Changing a Minibinder Against an ImmA/IrrE Family Metallo-endopeptidase

A tryptophan, the only one in the target, lies in a loop beside the strands and helices that make up the site examined here. The target was an ImmA/IrrE family metallo-endopeptidase from Apilactobacillus, possibly one domain of it, and the binder was a 64-residue minibinder.

Target sequence: MYNDILKDLLNYAFDHGIGIETVHANMNTPCLVLNNKKLIVLNLNWNKSQIPFALSHEIAHIINEDDIQLYRSNSCNYKLSFEYNANFRALNILIPIYLKKCEYTMDNISPLMDQLKIPNSLINETKQITSKYIQKDC

Starting binder: NSNGPLTVYLYGPLTEEQVEENKRIAKRIMRRLKKEELGDEVDFDEVDREVDKAIDEAVEAQKQ

A model of the two together, with the target as the first chain:
Amino acid sequence: MYNDILKDLLNYAFDHGIGIETVHANMNTPCLVLNNKKLIVLNLNWNKSQIPFALSHEIAHIINEDDIQLYRSNSCNYKLSFEYNANFRALNILIPIYLKKCEYTMDNISPLMDQLKIPNSLINETKQITSKYIQKDC
Amino acid sequence: NSNGPLTVYLYGPLTEEQVEENKRIAKRIMRRLKKEELGDEVDFDEVDREVDKAIDEAVEAQKQ
């Protein structure tokens, strides 16, 4: 399951013109994004071998075109907006991929969040987005 | 070939040690990409300054 979800995420990135550069760095050093190069630098030693949400989040930043103006203007309001939009898009990328691979019911969102490594702070958004995709299929 | 200024996005808040490691990694990658693009015309010192600026701006944005 994890390898299938990762494969689908990498195919999703490829379909959007996003490159993946892999590195072996300190296990506490997370990924970085070279945004105007459409390149994600994925640290294979990052201590989460199951990091579907983290990769989806980085893909979302590139697709949202989260922009050089935030980093150059020092505007903190753009930081909060970019992070919210990235989380929202990441869930919209990742949840449909999960639902194609796994049969899921509306009983309990915790297994979905645990398997995808979605932060608990996003539980309401996760429920909303999962409900949207389940109801469209029904 | 992207021609715009380098932008960098950093995942989460980073320690100073993690920032320096990200700079080293980004410089290695950007030197390679710029060498592939520009051949012998590449100026590695300019590439390094561009990376430092982009990462420093990203770190500053995280403080706010």

All structures and effects described here were computed, and none was confirmed by experiment. Each mutant was made from, and compared with, the best design up to that point, called the parent. Changes always refer to binder residues. The starting binder had no reliably modelled position on the target.

1. R32E+Q62W was predicted to be harmless, though no improvement. It reversed a charge in the binder's first helix and put a bulky aromatic ring in the second. Neither parent nor mutant docked convincingly, so there were no contacts to compare, and the starting binder remained the parent.

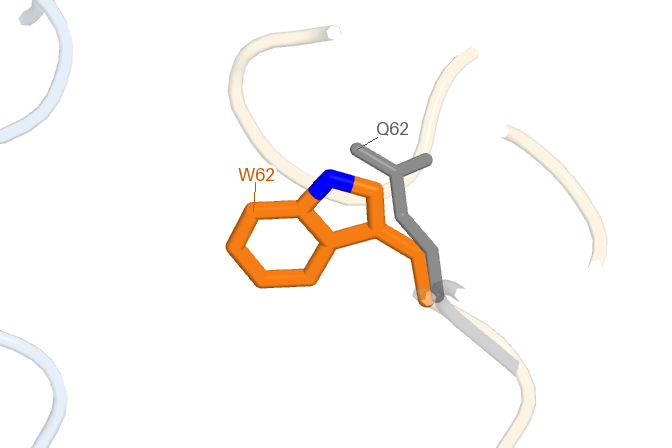
Q62W, with the old binder laid onto the new pose and no target residue near enough to draw; in close-ups the old side chain is gray, the new one orange and target residues blue. Here and below, any dashes link polar atoms that lie close in one sampled model; some don't hold up in repeat predictions, and the text doesn't count them.

2. With E21D, predicted affinity increased. This change in the first helix kept the negative charge but shortened the side chain by one methylene. The binder now took up a defined position, with its D21 lying against target T29 and hydrogen bonding to it. The shorter side chain probably held the carboxylate at a suitable distance from this target loop. The mutant became the parent.

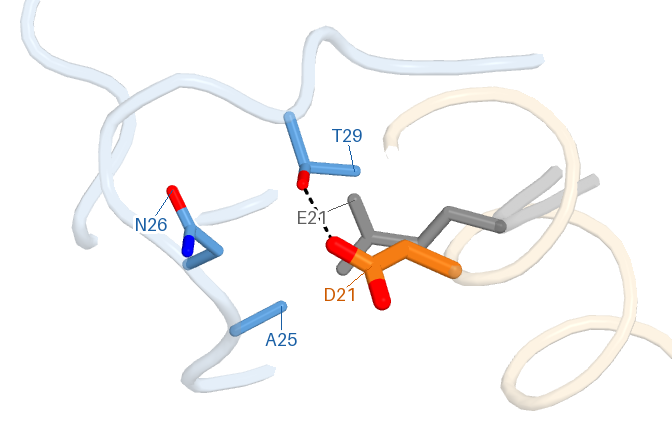
E21D with target A25, N26 and T29.

3. E17S+A54W+A61Q was predicted to be very harmful. In the parent, the binder's loop residue E17 grazed target N26. In the second helix, binder A54 had no consistent partner, and the backbone of A61 hydrogen bonded to target K79. The mutant could no longer be placed reliably. Replacing two helical alanines with larger residues may have disturbed the binder's own packing, but the three changes could not be separated.

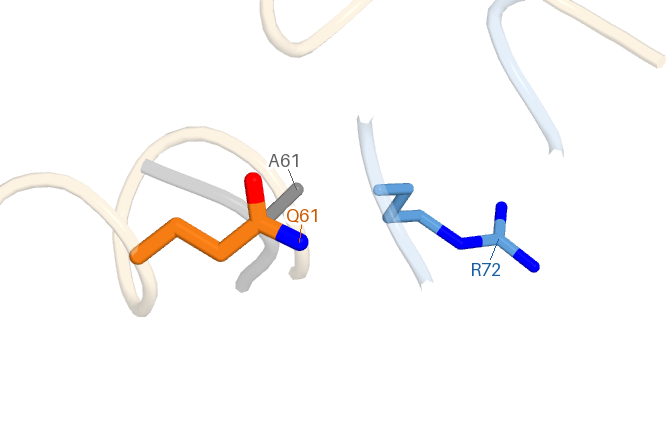
A61Q with target R72.

4. The predicted effect of R32L+A58Y was strongly negative. Binder R32 had formed a salt bridge with target E21, which leucine cannot make, while binder A58 had only brushed target R72. The docking became uncertain. The lost charge pair, the added bulk of tyrosine, or both could have been responsible.

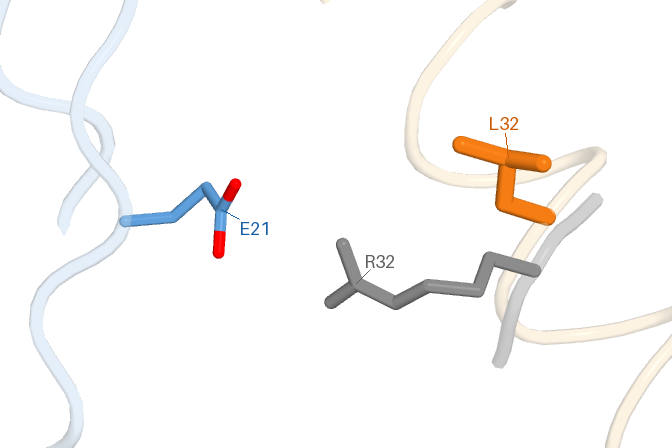
R32L with target E21.

5. Y11S was predicted to bind more weakly. From a loop just after the binder's first strand, the tyrosine had rested against target P30, W46 and A54, whereas serine only skimmed target P30, C31 and E58. Nearby, binder Y9 lost its packing with target N35 and gained a hydrogen bond to target E83. In this parent, serine apparently gave too little in return for the ring's nonpolar contact.

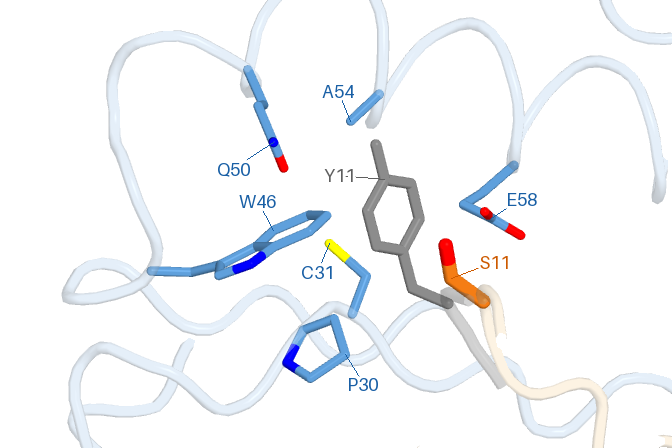
Y11S with target P30, C31, W46, Q50, A54 and E58.

6. Predicted affinity decreased with Y11P+I29V, and the model lost its defined arrangement. Proline removed both the ring that had covered target P30, W46 and A54 and the backbone NH at binder position 11. Valine shortened a first-helix side chain that had packed against target E21 and V41. Either loss of contact surface might have mattered.

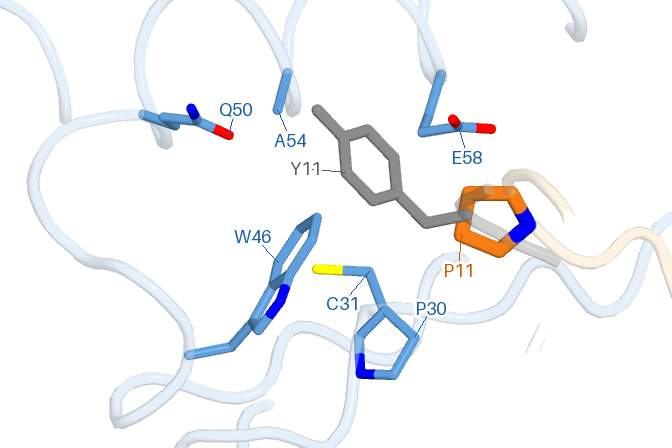
Y11P with target P30, C31, W46, Q50, A54 and E58.

7. S2P+N22F+I55F was predicted to be harmful. Binder S2 had lightly touched target N36 and K37, binder N22 had sat against target L32, and binder I55 had no regular contact. Phenylalanine might have been too large for the space beside target L32, but without a dependable model of the mutant complex, no single change could be blamed.

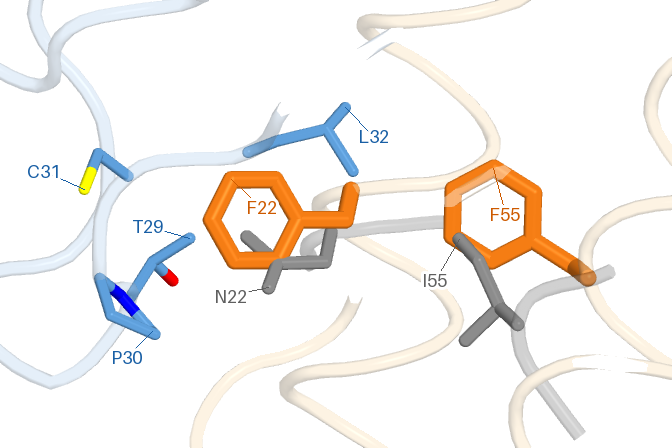
N22F and I55F with target T29, P30, C31 and L32.

8. For L10I+Q18R+Q64I, the predicted effect was negative. Binder L10 and Q64 had made only marginal contacts, with target L32 and K79 respectively. The binder's loop residue Q18 had done more, hydrogen bonding to the backbone of target N28 and leaning on target P30. A longer, charged arginine may have fitted there less well, although the mutant's position was too uncertain to show this.

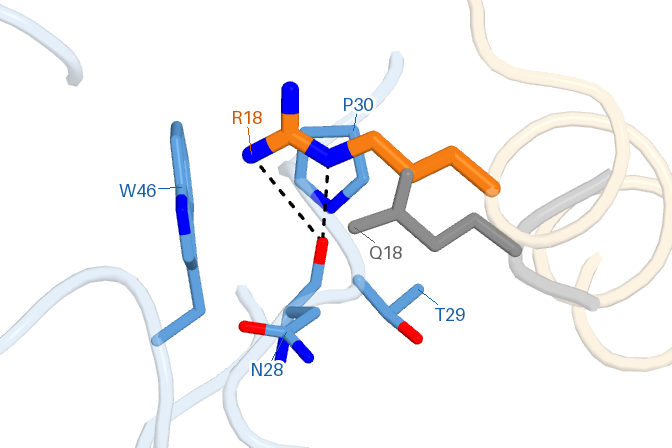
Q18R with target N28, T29, P30 and W46.

9. R32G was predicted to bind more weakly. It removed the side chain that paired with target E21, and the binder no longer settled in one place. Together with mutant 4, this suggested that the salt bridge helped anchor the first helix, though glycine could also have loosened the helix itself. Mutant 1 may have tolerated the loss of arginine because its parent had no established interface to lose.

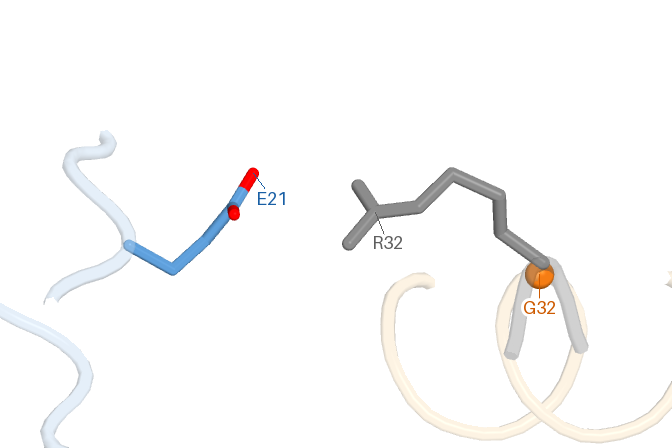
R32G with target E21.

10. With Y9R, predicted affinity increased greatly. Tyrosine in the binder's first strand had made a main-chain hydrogen bond with target V33 and packed against target V33, N35, H61 and I68. Arginine kept that bond and the packing with V33 and H61, and added a salt bridge to target E58. Its long aliphatic stem could lie along the same surface while its positive tip met the carboxylate, which probably explained the gain. This mutant became the parent.

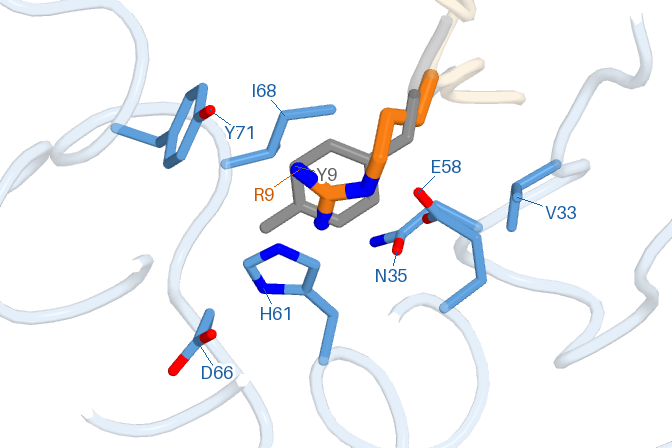
Y9R with target V33, N35, E58, H61, D66, I68 and Y71.

11. R9Y+Y11N was predicted to be harmful. The restored tyrosine at binder position 9 kept the main-chain bond to target V33 and hydrogen bonded to target N35 and E83, but the salt bridge with target E58 was gone. At position 11, packing on target P30, C31 and W46 and a hydrogen bond to target Q50 gave way to hydrogen bonds with target E58 and the C31 backbone. Binder V8 also lost its backbone bond to target R72. The new polar contacts apparently did not make up for these losses.

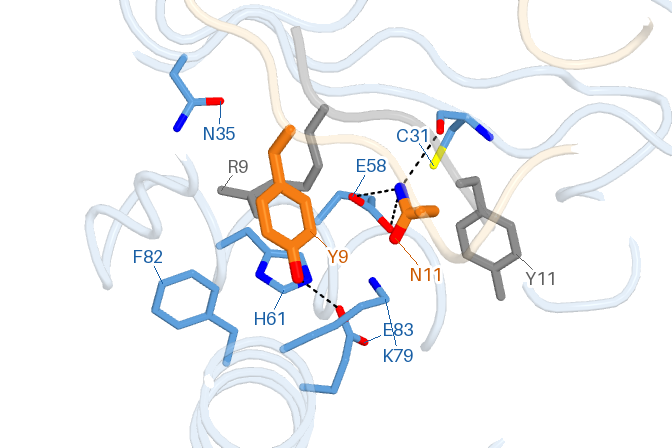
R9Y and Y11N with target C31, N35, E58, H61, K79, F82 and E83.

12. The predicted effect of A58Y+Q64H was strongly negative. Binder position 58 lost its faint contact with target R72, and the terminal histidine grazed target N74 just as glutamine had. Binder V8 lost its backbone bond to target R72, while binder T7, L10 and Y11 gained contacts with target N35, L32 and C31, respectively. These shifts did not explain so large a drop. A58Y had also been present in mutant 4, which cast suspicion on it without isolating it.

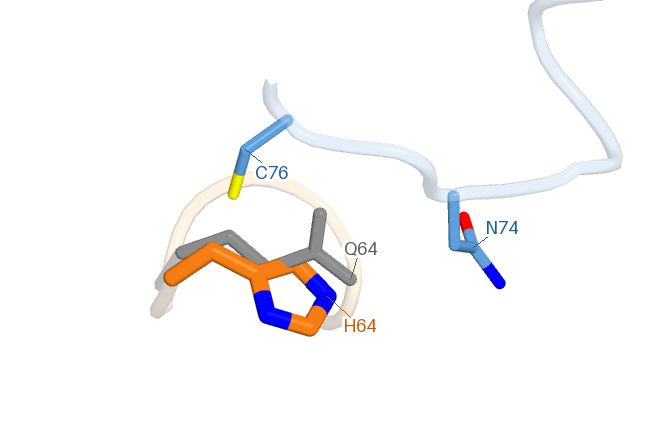
Q64H with target N74 and C76, the old binder laid onto the new pose.

13. S2P+T7I was predicted to bind more tightly. In the binder's N-terminal loop, position 2 went from a glancing contact with target K37 to a backbone hydrogen bond. Isoleucine at position 7 kept threonine's backbone bonds to target N35 and N36 and its packing on target I68, and added packing on N35. Binder R9 also came to rest against those last two residues. A larger, nonpolar, still beta-branched side chain plausibly suited this extended segment, but the credit could not be divided. Both changes were carried forward.

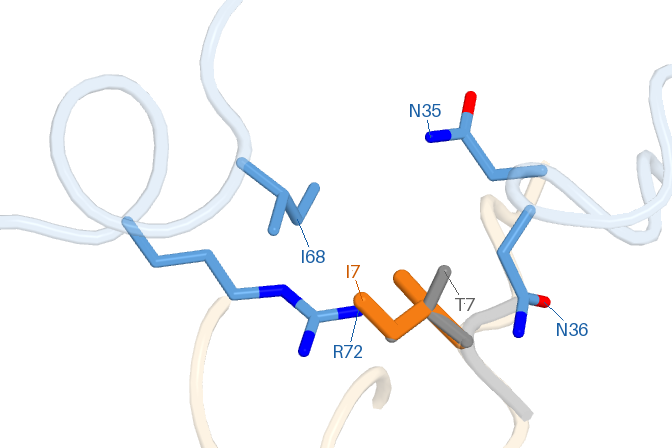
T7I with target N35, N36, I68 and R72.

14. Predicted affinity fell sharply with R9Y+Y11P. Binder R9 had made a main-chain bond to target V33, a hydrogen bond to N35 and a salt bridge to E58, besides packing broadly. Tyrosine merely lay against target E58. Proline at binder position 11 still met target P30 and W46, but not A54. The pairing with the target's strand seemed to have come apart, and a new salt bridge between binder E57 and target R72 did not compensate.

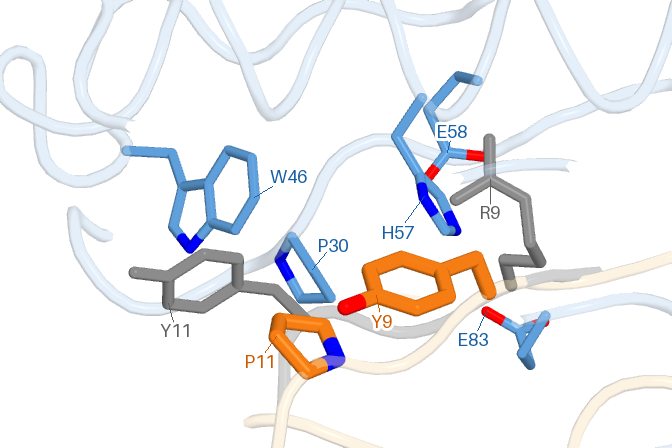
R9Y and Y11P with target P30, W46, H57, E58 and E83, the old binder laid onto the new pose.

15. N22L was predicted to be harmful. The asparagine in the binder's first helix had hydrogen bonded to the backbone of target P30 and packed against target L32, whereas leucine packed against target T29 instead. Binder V8 picked up contact with target L32, but binder R9 lost its hydrogen bond to target N35 and its packing on I68. Leucine probably altered how the helix sat, with consequences that reached the binder's strand.

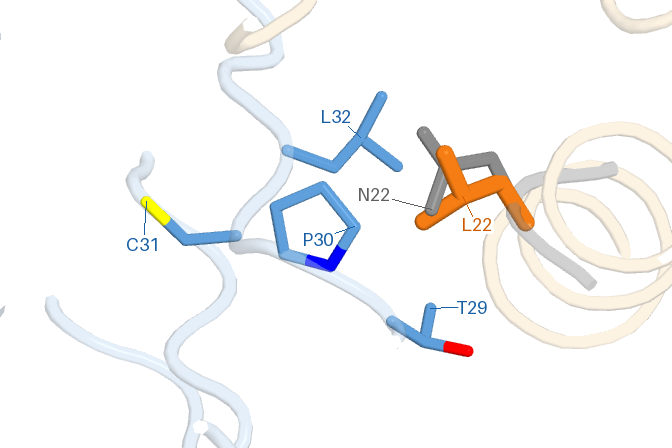
N22L with target T29, P30, C31 and L32.

16. P2K+Y11N was predicted to bind more weakly. Lysine at binder position 2 preserved the backbone bond to target K37, although it put a positive charge near another. Asparagine at position 11 packed against target P30 and C31 but gave up tyrosine's contacts with W46 and A54. That loss was the more visible cause, though it was not tested alone.

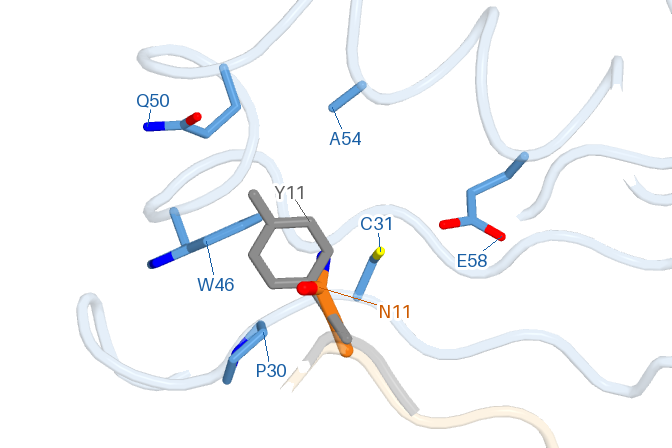
Y11N with target P30, C31, W46, Q50, A54 and E58.

17. The predicted effect of Y11S+N22P+E57L was positive. Binder S11 made two hydrogen bonds to the backbone of target C31, one of them main chain to main chain, and packed against target C31, W46 and E58. Binder P22 lacked asparagine's hydrogen bond but lay against both target T29 and L32, while binder L57, like the glutamate before it, only brushed target R72. Binder L10 gained contact with target P30 and binder D21 with target N26, although binder Q18 lost its hold on target N28 and P30, and R9 its packing on N35. Y11S alone had been predicted to be harmful in mutant 5, so its value probably depended on its neighbours, perhaps R9 or P22. All three changes entered the parent.

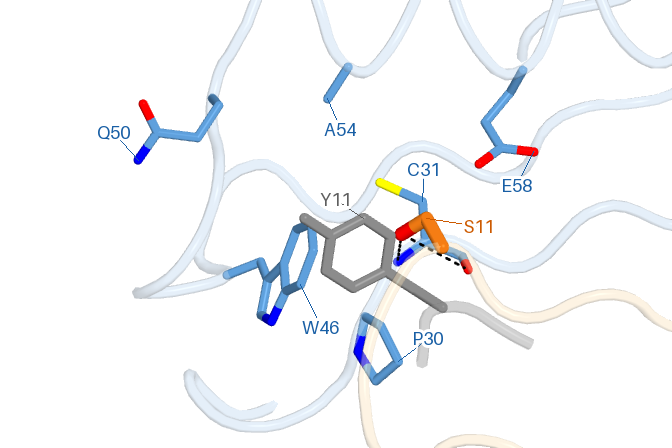
Y11S with target P30, C31, W46, Q50, A54 and E58.

18. With P22A, predicted affinity decreased steeply. Alanine scarcely reached target T29 and L32, where proline had packed. Binder L10 lost target P30, binder S11 lost target W46, and binder D21 lost its bond to the target N26 backbone. New contacts with target M27 and N35 did not offset this. The single change showed that proline mattered in this parent, probably by filling the space and fixing the local backbone shape.

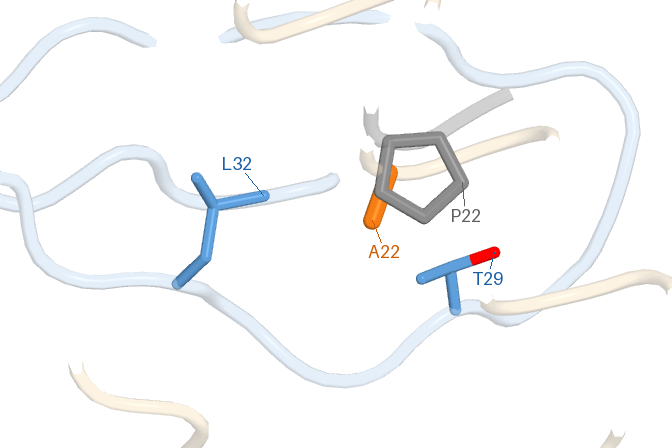
P22A with target T29 and L32.

19. R9H+L10A+A61D was predicted to be very harmful. Histidine at binder position 9 kept the main-chain bond to target V33, but traded arginine's salt bridge to E58, hydrogen bond to N35 and packing on V33, H61 and I68 for contact with target Y71. Binder A10 still packed on target P30, and binder D61 added a salt bridge to target R72. Histidine, shorter than arginine and mostly uncharged, was the likeliest cause, though the other changes could have contributed.

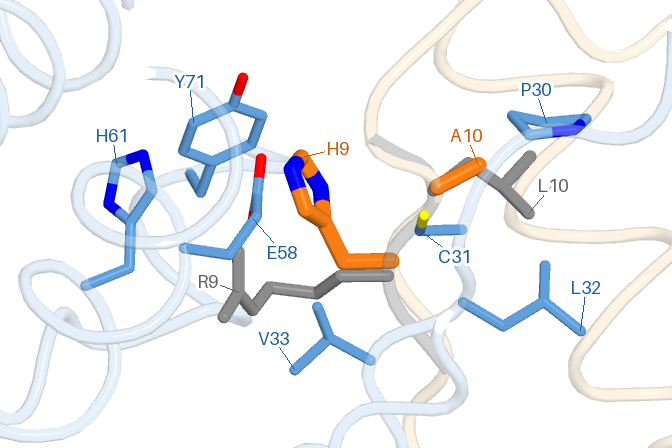
R9H and L10A with target P30, C31, L32, V33, E58, H61 and Y71.

The best design was mutant 17, which carried S2P+T7I+Y9R+Y11S+E21D+N22P+E57L relative to the start. It was predicted to bind far more tightly than the starting binder, and its interface was modelled with confidence.

Final binder: NPNGPLIVRLSGPLTEEQVEDPKRIAKRIMRRLKKEELGDEVDFDEVDREVDKAIDLAVEAQKQ

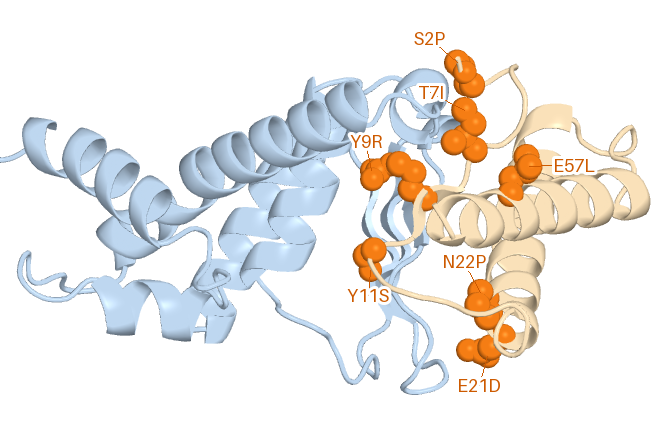
The final complex, with the target pale blue, the binder pale orange and side chains that differ from the start as orange spheres.

The predictions favored an extended binder segment whose positions 7, 9 and 11 made main-chain hydrogen bonds with target N35, V33 and C31. At its center they favored arginine at position 9, long enough to pack on target V33, H61 and I68 and to pair with E58. Isoleucine suited position 7, beside target I68. Position 11 depended on context: tyrosine covering target P30 and W46 was preferred early, and serine bonded to C31 was favored only alongside other changes.

In the binder's first helix, the predictions favored a short acidic residue at position 21 for target N26 and T29, proline at 22 against target T29 and L32, and arginine at 32 opposite target E21. Nonpolar binder residues I25, I29 and M30 completed this face against target V23, V41 and L34. The predictions argued against tyrosine or histidine at binder position 9, leucine or alanine at 22, and removal of the arginine at 32. With less certainty, since these came only in combinations, they also disfavored proline or asparagine at 11 and tyrosine at 58.